A nanobody against a glutaredoxin domain-containing protein

The target is a glutaredoxin domain-containing protein, or one domain of it: MIEVFTSKYCAPCKILKKFLSELNIKYIEVNIDSPDGMERFMKLKTNAIPVMRFRNGKLFIGCPRKKEELIKVLRENGEKVSL

The starting nanobody (VHH): EVQLVESGGGQVETGGSLRLSCQASGSTSAIQRWAWFRQRPGKEREFVATIRLADGRTTYGSSVKGRFTISRDNAKSTVYLQMNSLKPEDTAVYYCYAQAGFRVSWGQGTQVTVSS

Modelled complex:
Amino acid sequence: MIEVFTSKYCAPCKILKKFLSELNIKYIEVNIDSPDGMERFMKLKTNAIPVMRFRNGKLFIGCPRKKEELIKVLRENGEKVSL
Amino acid sequence: EVQLVESGGGQVETGGSLRLSCQASGSTSAIQRWAWFRQRPGKEREFVATIRLADGRTTYGSSVKGRFTISRDNAKSTVYLQMNSLKPEDTAVYYCYAQAGFRVSWGQGTQVTVSS
């Protein structure tokens, strides 16, 4: 399942979650506002959120500008998208 | 962007105290949360403490609760870690962390060594 690293202080995180929900993509939210989420996030060694971690272990940092771009990113990283 | 510089590390005997400081520069008005992490020898980085700027709410790791205190000085864009009742297992590199919206920043770390 895709992991999505987020924070309540992150406006692009809200947009990404909205896009994923509208596309019916199942994901696990890892909230970095918690100690556990912070520790998981630091292992990624990145300086920005949101981050998607795909099942193949690859990362995408940030939020695509449009749902259509998100679909491309998901498919490029081996995730199925049903339209 | 925010840059972070830690200071105040050093060597101290068991039972002693140290105060770490971390000063931010750059776009510091956007900081919403501070944290301290540490990396003990041979271990992964672990959570120590966090403070939310807006209301000052704090959370501590279980191994340091009651001994360490995180605080901030918003006017100086600085976070502190007061470490009391230090133990040899507190020996680590301590890292400052700041979150500004969707960006996070880490310091380079400061060494704390607690001798027997």

Numbering runs sequentially along each chain, with no antibody scheme. Nothing here has been assayed; all structures and effects on binding are a model's predictions.

The site combines the target's loop residues S7 to C10, I32, D33 and N47 to I49 with its helical residues P12, P35, M38, E39 and F41 to K43. The starting binder meets the loops mainly with CDR1 and CDR3, while its framework residues F37, R45, F47 and W106 cover the helix around target M38 and M42. Each mutant is compared with the baseline, the best design so far.

The first swap is G101L in CDR3, where the glycine only grazes target Y9, C10 and I49. On a quick pass, G101L seems to hurt predicted binding badly. The model cannot place the mutant with confidence. There may be no room for a side chain, or the loop may need glycine's backbone freedom.

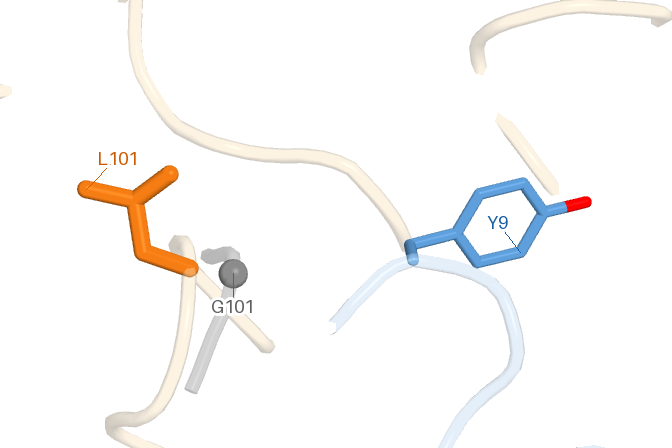
G101L beside target Y9, with the old side chain in gray, the new one in orange and the target in blue. Each close-up shows one of several predicted models, with close polar atoms joined by dashes; the discussion ignores those that don't recur across predictions.

R33H changes a CDR1 arginine that hydrogen-bonds to the backbone of target D33 and rests against target D33 and M38. If you make this swap, predicted binding drops sharply. No reliable pose emerges, perhaps because histidine lacks arginine's reach and is mostly uncharged.

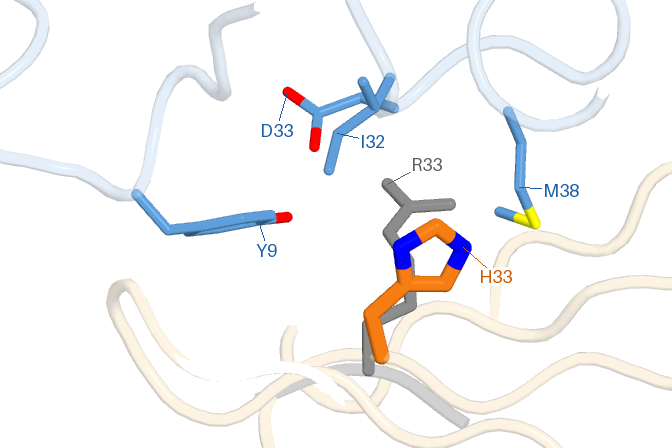
R33H with target Y9, I32, D33 and M38.

R103P replaces a CDR3 arginine that just brushes target N47 and A48. The prediction for R103P: a much worse binder. Its placement becomes uncertain. The binder's neighbouring F102 and V104 both make backbone hydrogen bonds to the target, and proline plausibly distorts that stretch.

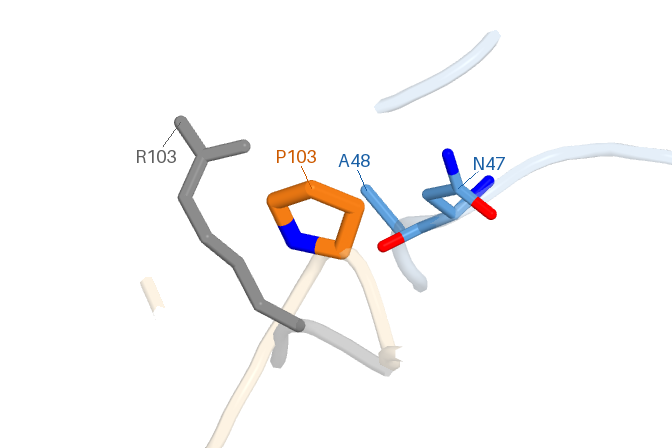
R103P laid onto the earlier design's pose, with target N47 and A48.

R33W returns to the arginine lying against target D33 and M38. As I read the model, R33W is a large loss for binding. No convincing complex forms. A rigid indole is probably a poor substitute for a slender, flexible chain with a charged tip.

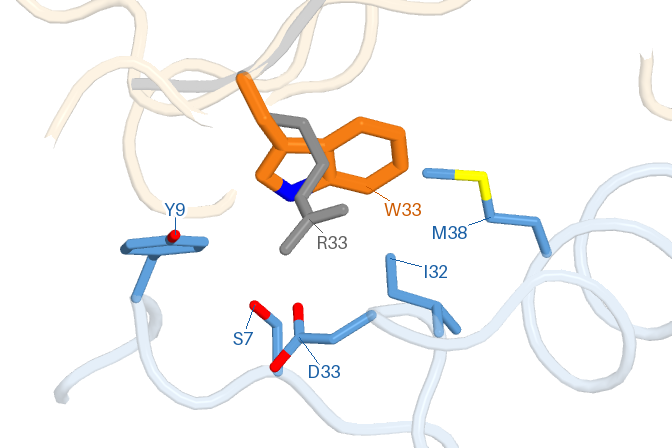
R33W laid onto the earlier design's pose, with target S7, Y9, I32, D33 and M38.

R103Y puts an aromatic ring where arginine skims target N47 and A48. At a glance, it seems to hurt modelled binding severely. The tyrosine does settle against target A48, so the contacts do not explain the loss. With proline also failing, the arginine may contribute through charge or loop shape.

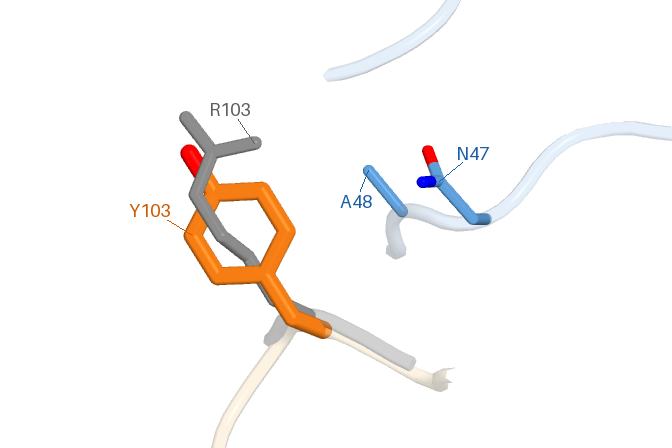
R103Y with target N47 and A48.

R33E reverses the charge of the residue that bonds to the backbone of target D33 and touches M38. Make this swap and expected binding goes down. The binder adopts a different pose, in which the glutamate has no consistent partner. Repulsion from target D33 could contribute, but histidine and tryptophan also fail, suggesting a need for arginine's combination of length, charge and hydrogen bonding.

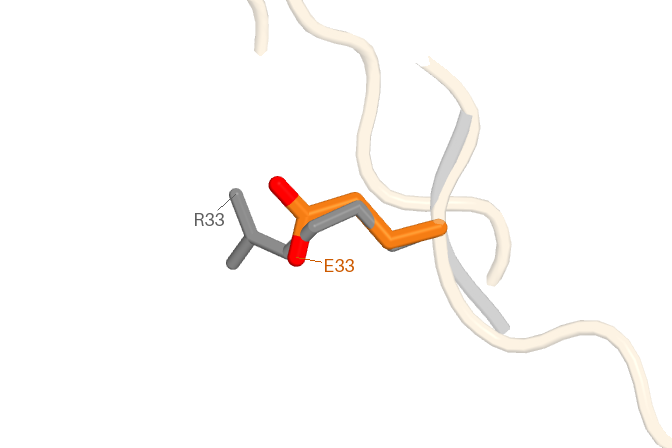
R33E with the old binder laid onto the new pose and no target residue near enough to draw.

F102I alters a CDR3 residue that sits against target C10, P12 and I49 and pairs its backbone with that of I49. F102I: a far worse binder, by prediction. The model finds no dependable pose. Isoleucine branches right beside the backbone, which might disturb the pairing.

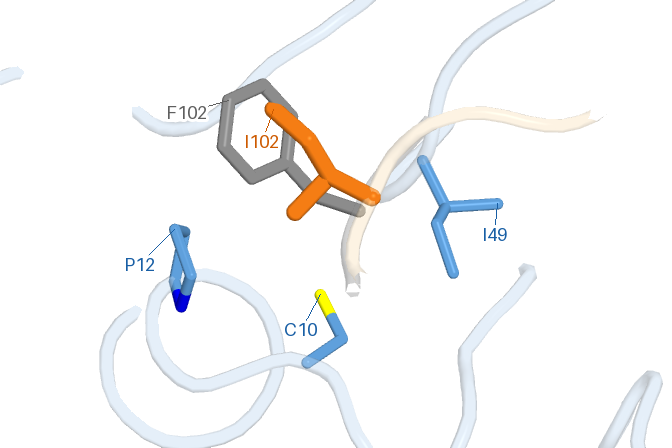
F102I with target C10, P12 and I49.

Q32L replaces a CDR1 glutamine that leans on target Y9. The way I see it, Q32L is a heavy loss for predicted binding. The docking becomes unreliable, suggesting that this position needs a polar side chain despite its aromatic neighbour.

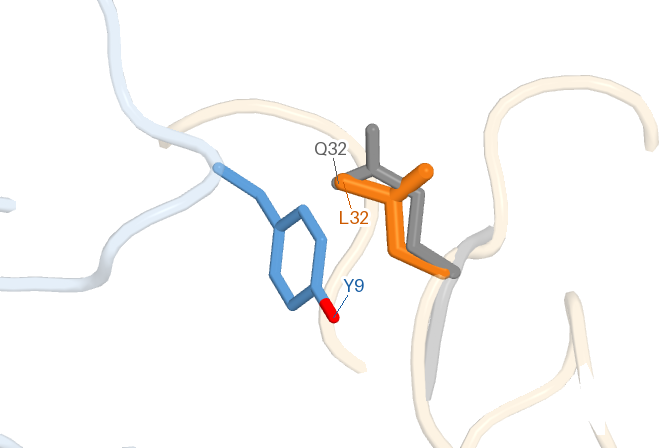
Q32L with target Y9.

Y97F removes the hydroxyl from a CDR3 tyrosine touching target M38. On a quick pass, it seems about neutral for computed binding. The ring still meets M38, though binder R33 loses its hydrogen bond and packing with target D33. The ring appears to matter more than the hydroxyl. The starting design remains the baseline.

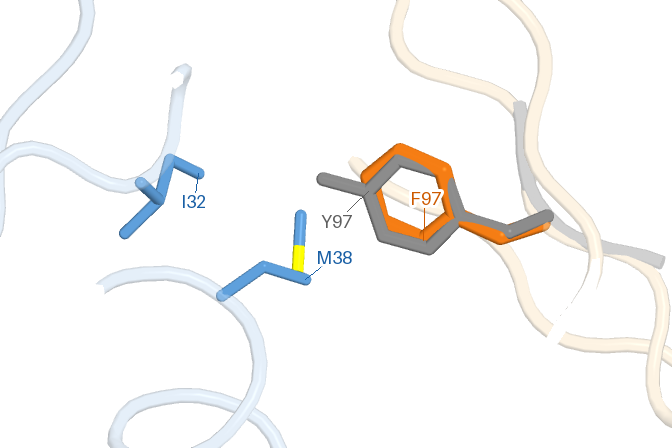
Y97F with target I32 and M38.

Q32N shortens the glutamine beside target Y9 by one carbon. If you make Q32N, predicted binding goes up, and this mutant becomes the baseline. Asparagine still rests on Y9, so the contacts show no clear cause. Given the leucine result, the amide may be useful, and a shorter chain may be easier to hold in place.

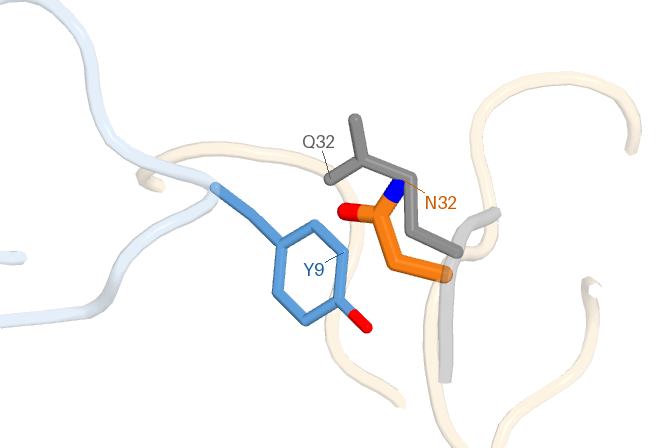
Q32N with target Y9.

Q99L replaces a CDR3 glutamine that hydrogen-bonds to target S7. The model's verdict: a better binder, so Q99L joins Q32N in the baseline. Leucine gives up that bond and nestles against target I32. Elsewhere, binder R33 gains a salt bridge to target D33, binder Y97 regains contact with target M38, and binder F37 loses touch with target E39. The gain could come from hydrophobic burial, from this resettling, or from both.

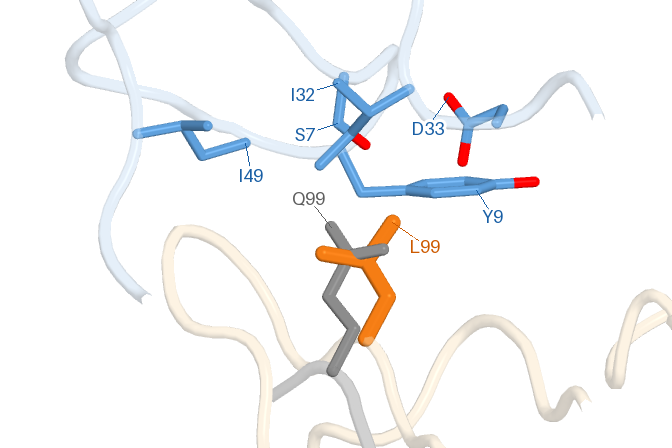
Q99L with target S7, Y9, I32, D33 and I49.

V104S changes a CDR3 valine that fits against target F41 and N47 and shares a backbone hydrogen bond with N47. To my eye, V104S is a major loss for modelled binding. No trustworthy pose remains. Small, polar serine probably cannot replace valine's hydrophobic contact with F41.

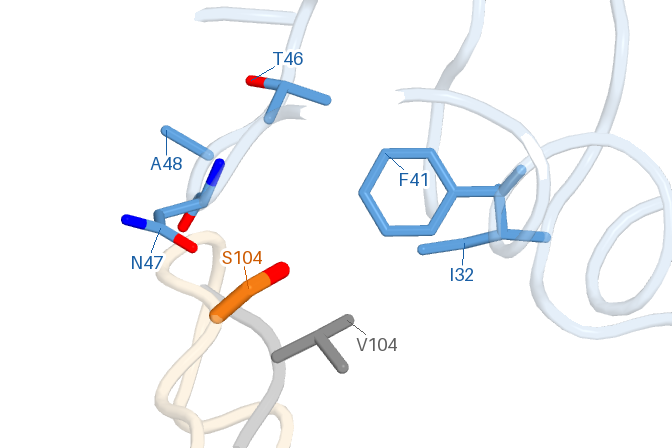
V104S with target I32, F41, T46, N47 and A48.

T59Y enlarges a CDR2 threonine that touches target P35 in the current baseline. A quick look says it hurts predicted binding greatly. The model cannot settle on a complex, possibly because the ring is too bulky for the space beside P35.

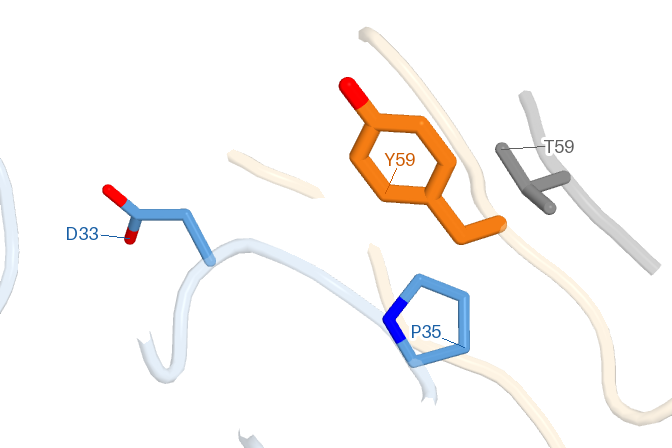
T59Y with target D33 and P35.

F102S removes the ring that covers target C10, P12 and I49, at the residue whose backbone bonds to I49. Make this swap and computed binding goes up, so the baseline takes on F102S. Serine keeps the backbone bond and the contact with I49 while letting go of C10 and P12. The ring is apparently dispensable. A small, unbranched residue may allow a backbone fit that isoleucine obstructs.

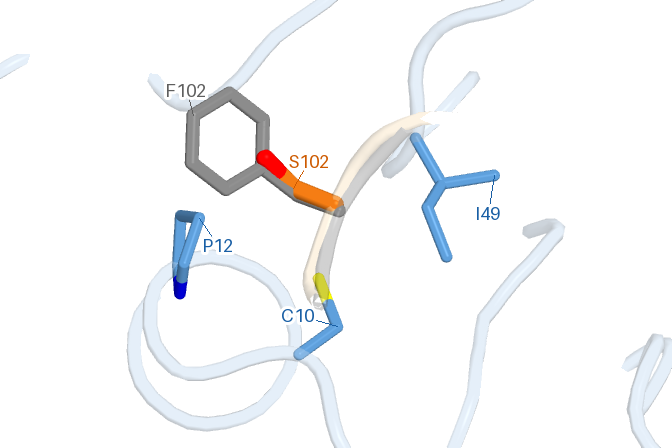
F102S with target C10, P12 and I49.

R52K alters a CDR2 arginine whose positive charge lies close to that of target K8. R52K: essentially no change in predicted binding, and the baseline keeps arginine. Lysine leaves the same charge near K8, so any repulsion presumably persists.

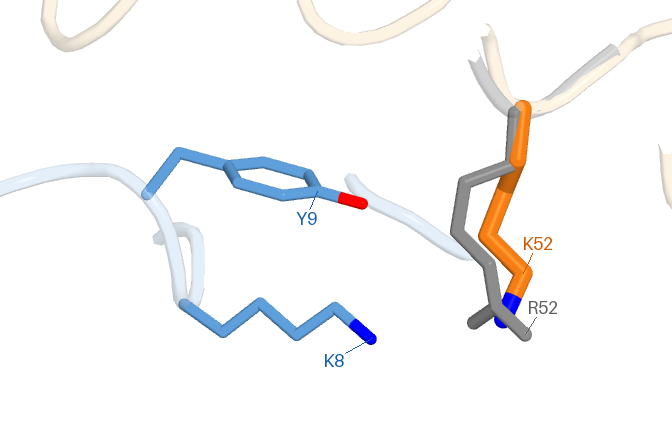
R52K with target K8 and Y9.

V104A trims the valine lodged against target F41 and N47. The way I see it, V104A is a steep loss for expected binding. The mutant has no well-defined pose. Since nonpolar alanine fails as serine does, the position probably needs valine's bulk or branched shape.

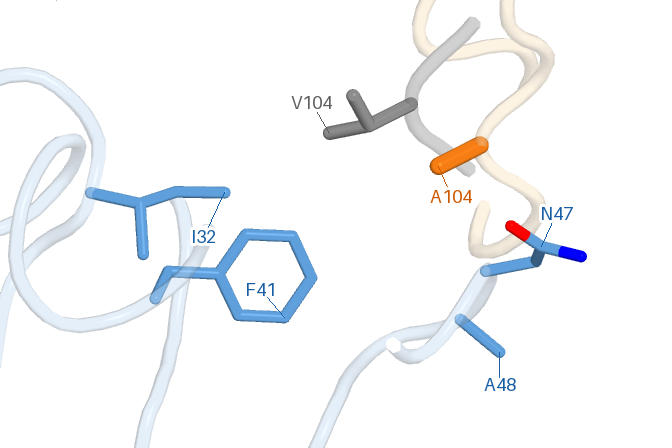
V104A with target I32, F41, N47 and A48.

The best design carries Q32N, Q99L and F102S, has a confidently modelled interface, and is predicted to bind far better than the start: EVQLVESGGGQVETGGSLRLSCQASGSTSAINRWAWFRQRPGKEREFVATIRLADGRTTYGSSVKGRFTISRDNAKSTVYLQMNSLKPEDTAVYYCYALAGSRVSWGQGTQVTVSS

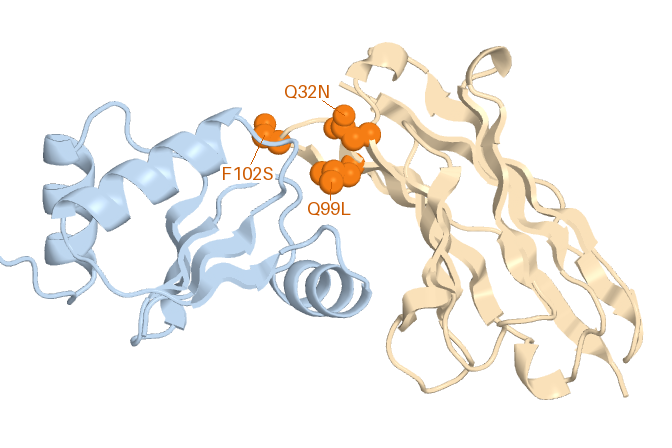
The whole final complex, with the target in pale blue, the binder in pale orange and the side chains changed from the start as orange spheres.

The predictions favor a binder whose CDR3 pairs backbone to backbone with target N47 and I49. Along that stretch they prefer glycine at 101, a small serine at 102, arginine at 103 and valine at 104, against target F41. In CDR1 they favor a short amide at 32 beside target Y9, and arginine at 33 for a salt bridge to target D33. Leucine is preferred to glutamine at 99, although its contact with target I32 is not evident in the final model.

Binder F37, R45, F47, T50, Y97 and W106 form a largely aromatic surface over the helix bearing target M38 and M42. Of these, only 97 has been varied, and it tolerates phenylalanine. Binder R52 still sits near target K8, and removing that charge is untested. The predictions argue against replacing binder R33 or R103, shrinking V104, adding bulk at 59 or 101, and using leucine at 32 or isoleucine at 102.